The target is a STAS domain-containing protein from Micromonosporaceae.

Target sequence: MRSSVLEVSTSPDGSVVIHPHGSVGPDRAVELQQLIVHTVRRVRPLRLIVDLADVHDLDPINLGSVAAACDLGDDHQVAVFLDNPNGSLARRLTAAGVPTQRVRVQ

Starting antibody Fv, numbered sequentially along each chain: VH: QVQLVQSGAEVKKPGASVKVSCKAFGYTFTSHHMHWVRQAPGQGLEWVGWINPNSGNTNYAQKFQGRVTMTRDTSISTAYMELSRLRSDDTAVYYCARFELLIFGLGIWGQGTMVTVSS VL: DIQMTQSPSSVSASVGDRVTIACRASESIEYGLNWYQQRPGKAPQLLIYAASYLYSGVPSRFSGSGSGTDFTLTINSLQPEDFATYYCQQVFDIPWTFGGGTKLEIK

Predicted complex (target, then binder):
């Protein structure tokens, strides 16, 4: 099982992309939450993308942080999207209350 | 101080409906989902569903789909759960509980509302 | 639905004892397990979230461990106020099911 790594990049259009890898457990919760908050409140890109293509497991605390990012973005004019979750993760995001339009396949 | 205060006990006949209220104090009502959990006498806990008080969106356990309706009135910080076509095995204490998304858990609970269904 | 099995269904212990309660999920729930305490006649109260993190105000004699399918709640140095029923709850997928409970009786 791969250890999680939180990669951050900026796309040519100015979007910020957070790209977690592997299993994102509770030990990463503070790091992920701080990264999201910093991006939305300080960097203020037009778009924040959390790319979940390489995420196998996302524990409920980190899922909660990702779900909360959508509301935080709305408050700061940052469009937040959750890209490429596997089928199980997509279902769990929706069950936690993430609007379906925020969950994308890219 | 954060508190959830529920409506009083209800006695209903089979086939009737019941509507339980849950008034929130001490926090921004629309900032947290409200969950409903029931407990039959001498039994364990059963998740019924949640409502997002901000949007009005809901999610119900499949077992209750078609019989439960969760609503809210944001002007009085109150959530409601209505259960229809009551049966004797719906006899339970019904709890509202505030969901805390960042810990993914039910941190604050109402005192419970006893609903008794008997002929 | 993910089934949650608690054991034992009841346990008797003395003040000062160490008590361990088990909870098993029918499939992996990773760290998505919460523990609640319910005293007689009261609403449940959250003790532990994410398998091992203490909720605000919970005494340090409570601890949780485990991941995947097998979880434990441990109470060190049992106190009289710990007489209650303890429930686990999986919060991995809908419906977020509870275990059947473990009743702790103080001798």
């Amino acid at each position: 099982m791969r250890s999680s790594v939180l990669e951050v990049s900026t796309s040519p259009d100015g979007s910020v992309v957070i790209h977690p890898h592997g299993s994102v457990g509770p030990d990463r919760a503070v790091e992920l939450q701080q990264l999201i908050v910093h991006t939305v409140r300080r960097v203020r890109p037009l778009r924040l993308i959390v790319d979940l293509a390489d995420v196998h497991d996302l524990d409920p605390i980190n899922l909660g942080s990702v779900a909360a990012a959508c509301d935080l973005g709305d408050d700061h004019q940052v469009a937040v999207f959750l890209d490429n979750p596997n089928g199980s993760l997509a279902r769990r995001l929706t069950a936690a209350g993430v609007p379906t339009q925020r969950v994308r396949v890219q | 101080q954060v508190q959830l205060v529920q409506s009083g006990a209800e006695v209903k006949k089979p086939g009737a409906s019941v509507k339980v209220s849950c008034k929130a104090f001490g926090y921004t009502f629309t900032s947290h989902h409200m969950h409903w959990v029931r407990q039959a006498p001498g039994q364990g806990l059963e998740w019924v569903g949640w409502i997002n008080p901000n949007s009005g969106n809901t999610n119900y356990a499949q077992k209750f789909q078609g019989r439960v309706t969760m609503t809210r009135d944001t002007s009085i910080s109150t959530a409601y759960m209505e259960l229809s076509r009551l049966r004797s095995d719906d006899t339970a204490v019904y709890y509202c509980a505030r969901f805390e998304l960042l810990i993914f858990g039910l941190g604050i609970w109402g005192q419970g509302t006893m609903v008794t269904v008997s002929s | 639905d993910i089934q949650m099995t608690q054991s034992p269904s009841s346990v008797s212990a003395s003040v000062g004892d160490r008590v361990t309660i088990a909870c098993r999920a029918s499939e992996s729930i990773e760290y998505g397990l919460n523990w609640y305490q319910q005293r007689p006649g009261k609403a449940p109260q959250l003790l532990i979230y994410a398998a091992s993190y203490l909720y605000s105000g919970v005494p340090s004699r409570f601890s949780g461990s485990g991941s995947g399918t097998d979880f434990t709640l441990t109470i060190n140095s049992l106190q009289p106020e710990d007489f209650a029923t303890y429930y686990c709850q999986q919060v991995f997928d809908i419906p977020w099911t509870f275990g059947g409970g473990t009743k702790l009786e103080i001798k």

Every structure and binding effect described here is a computed prediction, not a measurement.

## Heavy-chain L101Q

True or false: heavy-chain L101Q strengthens binding to the target. False; predicted binding is weaker than for the starting design, our first incumbent.

The leucine, in CDR-H3, rests against target G64, A67 and A68. With glutamine, the complex cannot be modelled reliably. These small helical residues probably offer a polar amide little in return for shedding its water.

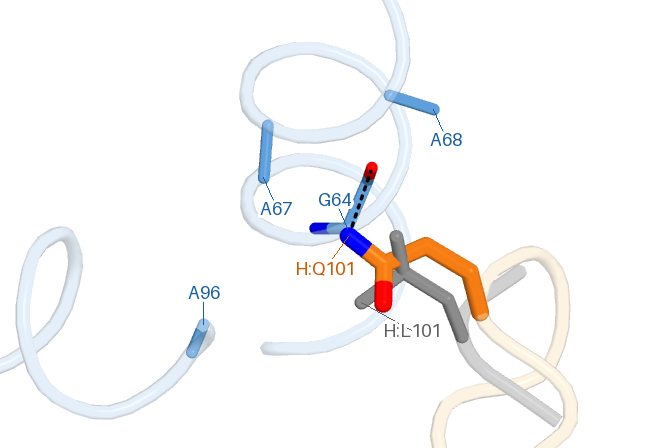
Heavy-chain L101Q beside target G64, A67 and A68, with the old side chain gray, the new one orange and target residues blue. Only one of the repeated predictions is pictured each time, with dashes for its possible hydrogen bonds; the description keeps to bonds found in a majority of the models.

## Heavy-chain F104L

Does the heavy-chain F104L variant outperform the incumbent at binding? No, it is predicted to underperform badly.

This CDR-H3 phenylalanine lies against target P60, L63 and A96, while the variant has no dependable placement. Leucine is also hydrophobic, so the patch seems to need the ring's size or flat shape as well.

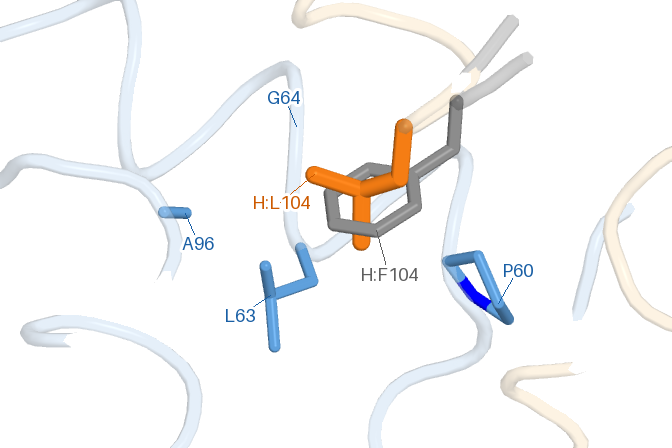
Heavy-chain F104L with target P60, L63, G64 and A96.

## Light-chain Y49N and Y53R

If light-chain Y49N and Y53R were made, would you expect a stronger or weaker binder? Much weaker, the prediction says.

In the light chain, framework Y49 touches target I61, and Y53 of CDR-L2 touches target P26. The variant yields no trustworthy complex. Trading aromatic rings for polar and charged groups plausibly spoils these nonpolar contacts, though neither replacement can be blamed alone.

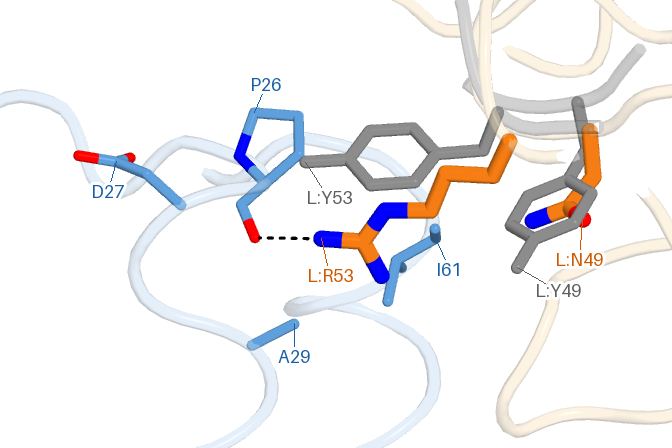
Light-chain Y49N and Y53R near target P26, D27, A29 and I61.

## Heavy-chain F104K and light-chain Y49W

True or false: heavy-chain F104K with light-chain Y49W strengthens binding. False; computed binding gets far weaker.

The original rings meet target P60, L63 and A96, and target I61, respectively; where their replacements sit is uncertain. Lysine may bury a charge against nonpolar surface, and tryptophan may crowd its neighbours, but the two effects are not separated.

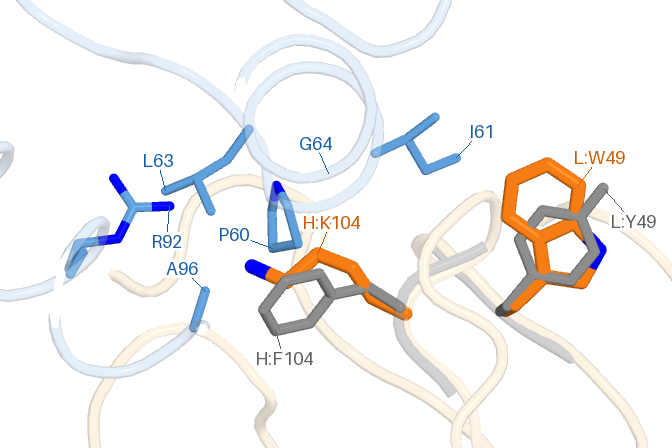
Heavy-chain F104K and light-chain Y49W, overlaid on the incumbent's pose near target P60, I61, L63 and A96.

## Light-chain W96I

Does light-chain W96I bind better than the incumbent? No, it falls far behind in the prediction.

The CDR-L3 tryptophan leans on target A95, and with isoleucine no convincing arrangement emerges. A broad ring may fill this space, or support the surrounding loops, in a way a smaller branched chain cannot.

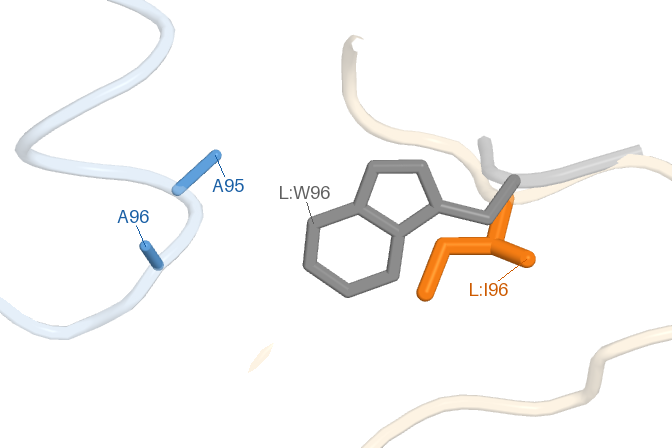
Light-chain W96I, overlaid on the incumbent's pose beside target A95 and A96.

## Heavy-chain F104V

Would heavy-chain F104V give a stronger or weaker binder? Weaker, by a wide predicted margin.

The variant's fit is unresolved, but valine is probably too short to span target P60, L63 and A96 as phenylalanine does. As with leucine, being nonpolar appears insufficient.

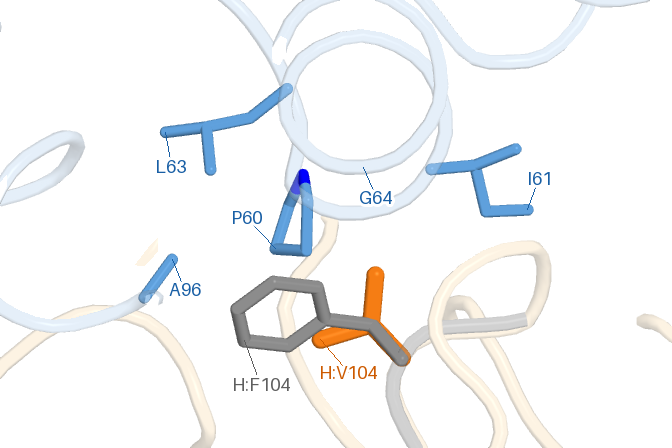
Heavy-chain F104V, superimposed on the incumbent's pose with target P60, L63 and A96.

## Heavy-chain I103V

True or false: heavy-chain I103V tightens binding. False; modelled binding weakens.

This CDR-H3 isoleucine only grazes target I61, yet removing one carbon leaves the docking uncertain. So light a contact does not explain the loss; an effect on loop shape is one possibility.

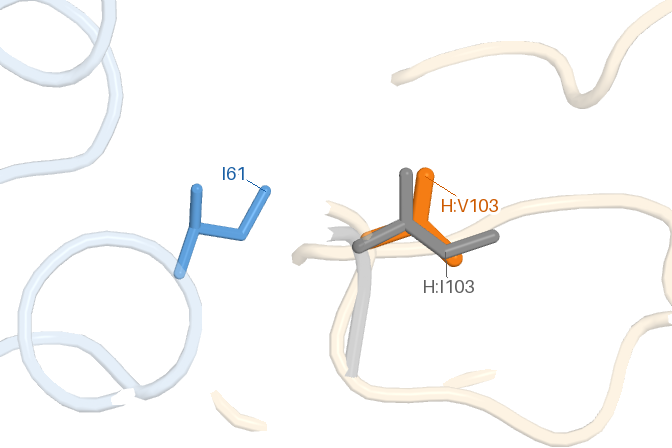
Heavy-chain I103V next to target I61.

## Heavy-chain L102V and light-chain F92L

Does the variant with heavy-chain L102V and light-chain F92L outperform the incumbent? No, its predicted binding is much poorer.

Heavy-chain L102, in CDR-H3, skims target Q33, I61, G64, S65 and A68. Light-chain F92, in CDR-L3, lies against target R92 and makes a backbone hydrogen bond to it. The variant cannot be placed with confidence. Both side chains shrink and may cover less surface, but either could be responsible.

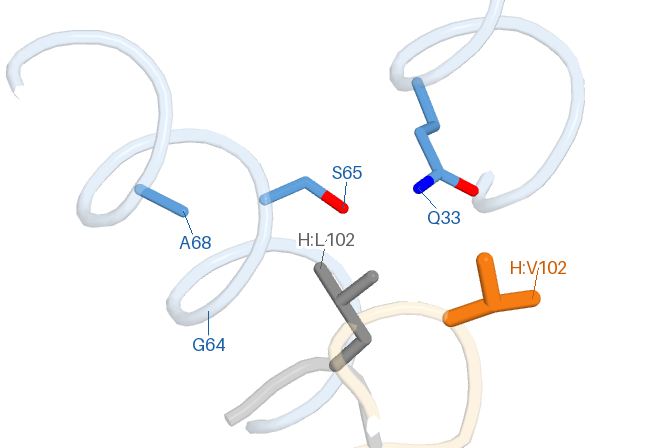
Heavy-chain L102V among target Q33, G64, S65 and A68.

## Heavy-chain N54R

If heavy-chain N54R were made, would you call the result a stronger or weaker binder? Stronger, as predicted here, and it becomes the incumbent.

The CDR-H2 asparagine has no consistent contact with the target. Arginine is longer and positively charged, and reaches target D75 to form a salt bridge. The gain likely comes from recruiting this acidic helical residue without giving up an existing contact.

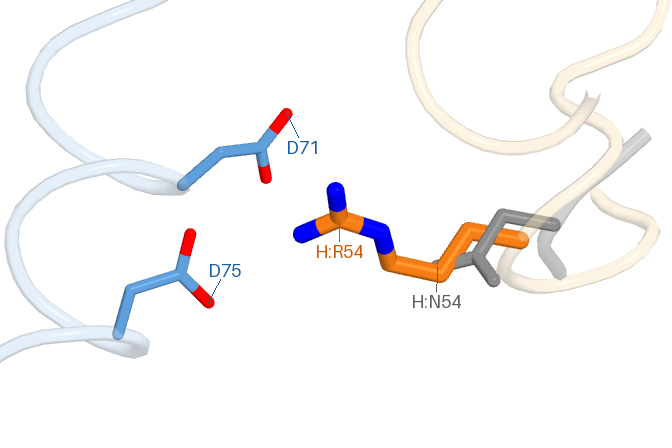
Heavy-chain N54R with target D71 and D75.

## Light-chain F92Y

True or false: adding light-chain F92Y strengthens binding. True; predicted binding improves, and the replacement is carried forward.

Tyrosine keeps phenylalanine's contact and backbone hydrogen bond with target R92. It also touches target D57 and hydrogen-bonds to it. The added hydroxyl apparently gives that loop aspartate a partner while the ring does its old job.

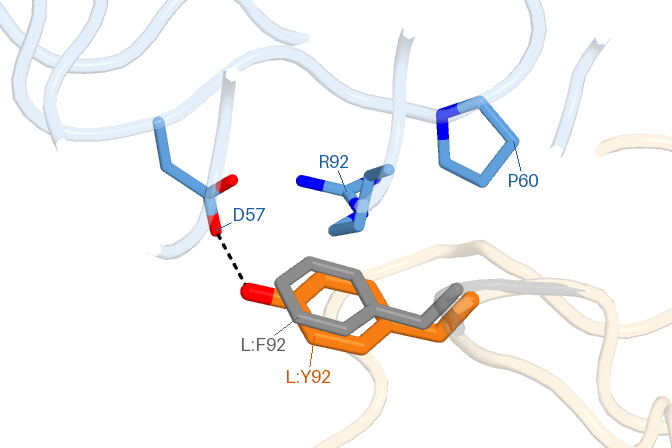
Light-chain F92Y beside target D57, P60 and R92.

## Heavy-chain L101N and L102D

Do heavy-chain L101N and L102D together beat the incumbent? No, computed binding drops sharply.

In the incumbent, heavy-chain L101 covers target G64, A67 and A68, while heavy-chain L102 meets target Q33 and S65. No reliable complex is found for the variant. Short polar and charged side chains are probably costly to bury against these helices, echoing heavy-chain L101Q, although each one's share is unknown.

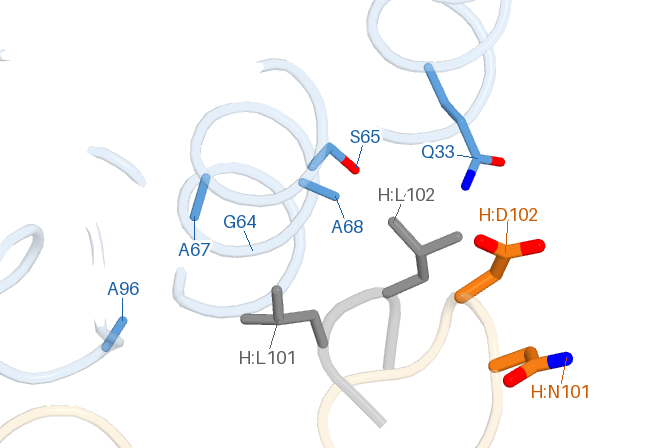
Heavy-chain L101N and L102D, overlaid on the incumbent's pose near target Q33, G64, S65, A67 and A68.

## Light-chain E30N

Would light-chain E30N make a stronger or weaker binder? Much stronger, according to the prediction, so this variant takes over as incumbent.

The CDR-L1 glutamate presses against target D57, putting negative charges side by side. Neutral asparagine instead hydrogen-bonds to target D57 and rests against target D59. Turning a repulsion into an attraction plausibly accounts for the size of the gain.

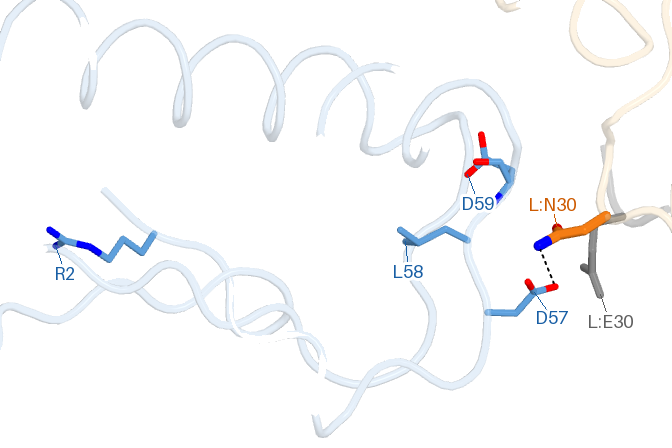
Light-chain E30N near target D57, L58 and D59.

## Light-chain N30S

True or false: light-chain N30S strengthens binding. False; binding is predicted to weaken, and asparagine stays.

Serine loses the hydrogen bond and merely brushes target D57 and D59. Since it too is neutral, the comparison suggests that asparagine's reach contributes something beyond removing glutamate's charge.

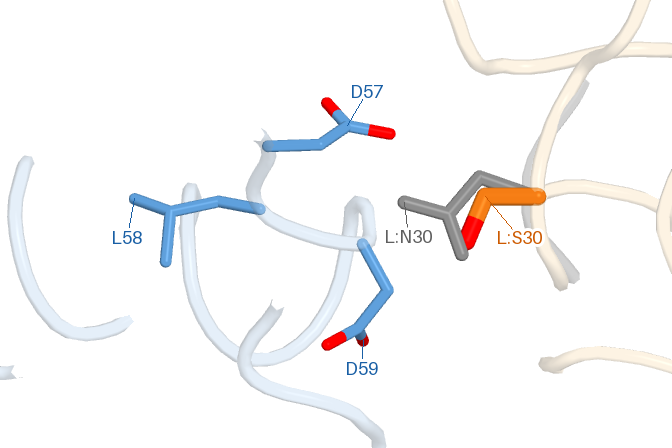
Light-chain N30S with target D57, L58 and D59.

## Heavy-chain N52K and S55N

Does the variant with heavy-chain N52K and S55N outperform the incumbent? Yes, its modelled binding is better, and both replacements are kept.

Neither original CDR-H2 residue holds a steady contact. Heavy-chain K52 now forms a salt bridge with target D71 and a hydrogen bond to the backbone of target G97, while heavy-chain N55 stays unengaged. Elsewhere, heavy-chain R54 gains contact and a salt bridge with target D71, and heavy-chain L102 settles against target S65. Lysine's charge looks the likelier cause, but no variant isolates it.

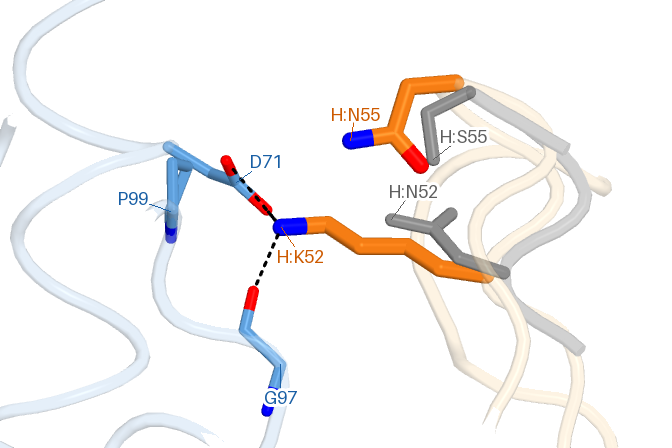
Heavy-chain N52K and S55N near target D71, G97 and P99.

## Light-chain W96F

If light-chain W96F were made, would binding be stronger or weaker? Neither; predicted binding is comparable, and the incumbent keeps tryptophan.

Phenylalanine gives up the steady contact with target A95 at no evident cost. Given the large loss with isoleucine in the starting design, an aromatic ring here may matter more than that particular contact.

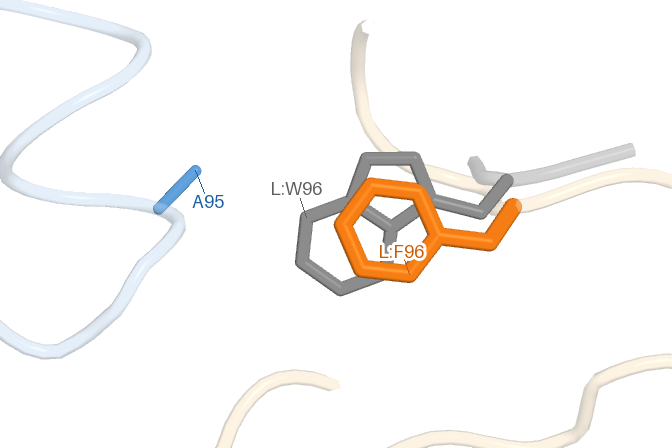
Light-chain W96F beside target A95.

## Heavy-chain F104I

True or false: heavy-chain F104I improves binding. False; the computed loss is large.

The incumbent's phenylalanine spans target P60, L63, G64 and A96, of which isoleucine retains only P60 and G64. Heavy-chain R54 also lets go of target D71, and heavy-chain L102 of target Q33, although light-chain Y31 picks up target D59. The ring may therefore help seat the wider interface.

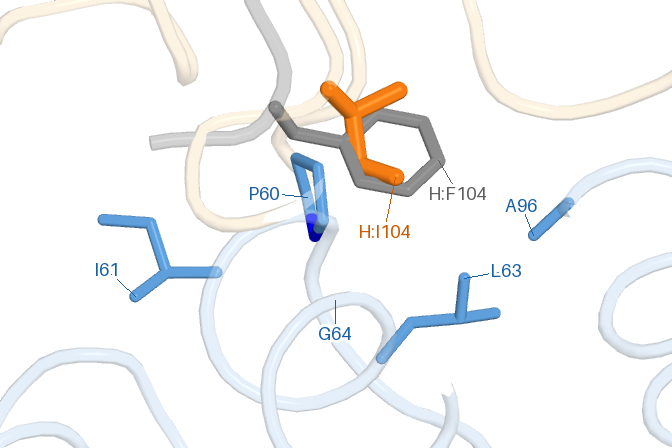
Heavy-chain F104I among target P60, L63, G64 and A96.

## Light-chain G32I

Does light-chain G32I outperform the incumbent? No, it is expected to bind far more weakly.

This CDR-L1 glycine just reaches target P60, and the isoleucine variant has no credible placement. A bulky side chain may not fit there, or the loop may need glycine's backbone flexibility.

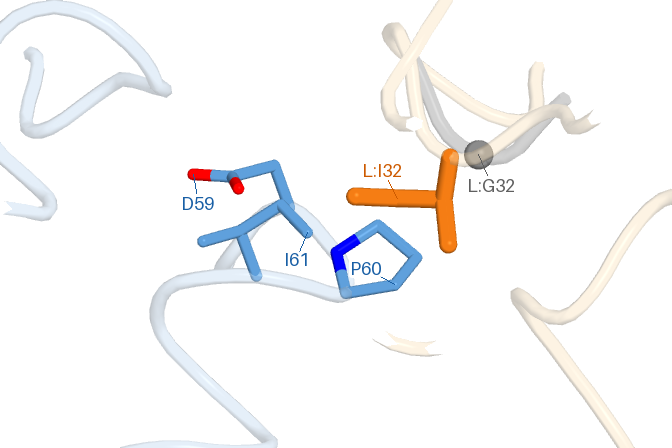
Light-chain G32I, superimposed on the incumbent's pose near target D59, P60 and I61.

## Heavy-chain F104I and light-chain N30D

Would heavy-chain F104I with light-chain N30D give a stronger or weaker binder? Far weaker in the prediction, so the incumbent stands.

The replacements remove the ring against target P60, L63, G64 and A96 and the amide facing target D57 and D59, and the resulting structure is uncertain. Aspartate could restore charge repulsion, but heavy-chain F104I is already very damaging alone, so any added harm cannot be judged.

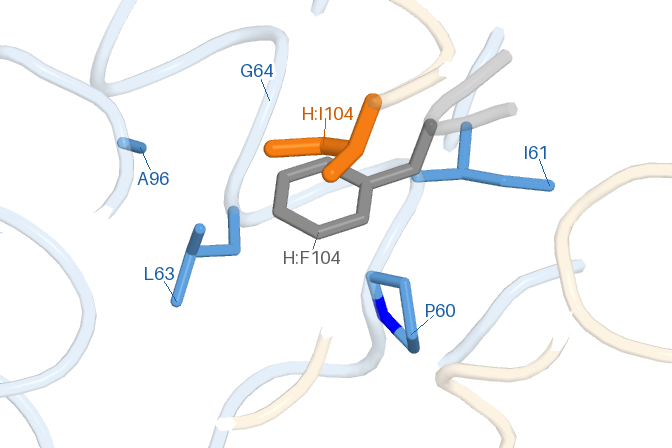
Heavy-chain F104I in the paired variant, with target P60, L63, G64 and A96.

## What the target wants

The best design overall carries heavy-chain N52K, N54R and S55N with light-chain E30N and F92Y. Its interface is confidently modelled, and it is predicted to bind far better than the starting design.

Final sequence: VH: QVQLVQSGAEVKKPGASVKVSCKAFGYTFTSHHMHWVRQAPGQGLEWVGWIKPRNGNTNYAQKFQGRVTMTRDTSISTAYMELSRLRSDDTAVYYCARFELLIFGLGIWGQGTMVTVSS VL: DIQMTQSPSSVSASVGDRVTIACRASESINYGLNWYQQRPGKAPQLLIYAASYLYSGVPSRFSGSGSGTDFTLTINSLQPEDFATYYCQQVYDIPWTFGGGTKLEIK

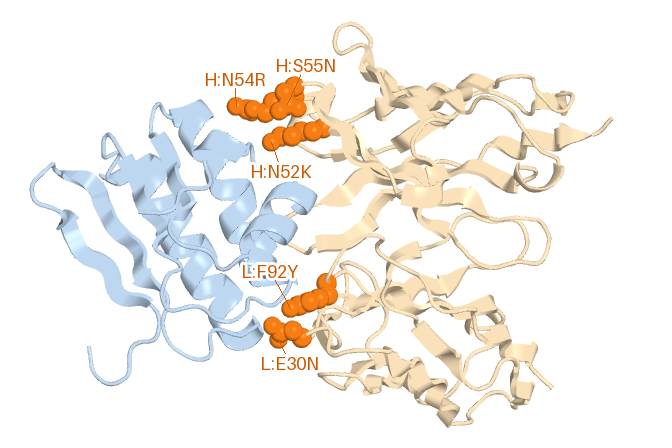
The final complex, with the target pale blue, the binder pale orange and side chains that differ from the start as orange spheres.

The predictions favor a preserved hydrophobic centre. Heavy-chain 104 does best as phenylalanine against target P60, L63, G64 and A96, and heavy-chain 101 as leucine over target G64, A67 and A68. They also favor keeping heavy-chain I103, light-chain G32 and an aromatic ring at light-chain 96. Support for heavy-chain L102 and light-chain Y49 and Y53 is less direct, since they change only in paired variants. Heavy-chain W50 and light-chain Y31, A50, V91, D93 and I94 also make contacts, but are never varied.

Around that centre, the predictions favor partners for the target's aspartates: long, positive side chains at heavy-chain 54 and probably 52, facing target D71 and D75, and neutral hydrogen-bond donors for target D57, namely asparagine at light-chain 30 and tyrosine at light-chain 92.

They disfavor aliphatic substitutes for the rings at heavy-chain 104 and light-chain 96, polar groups at heavy-chain 101, bulk at light-chain 32, and negative charge beside target D57.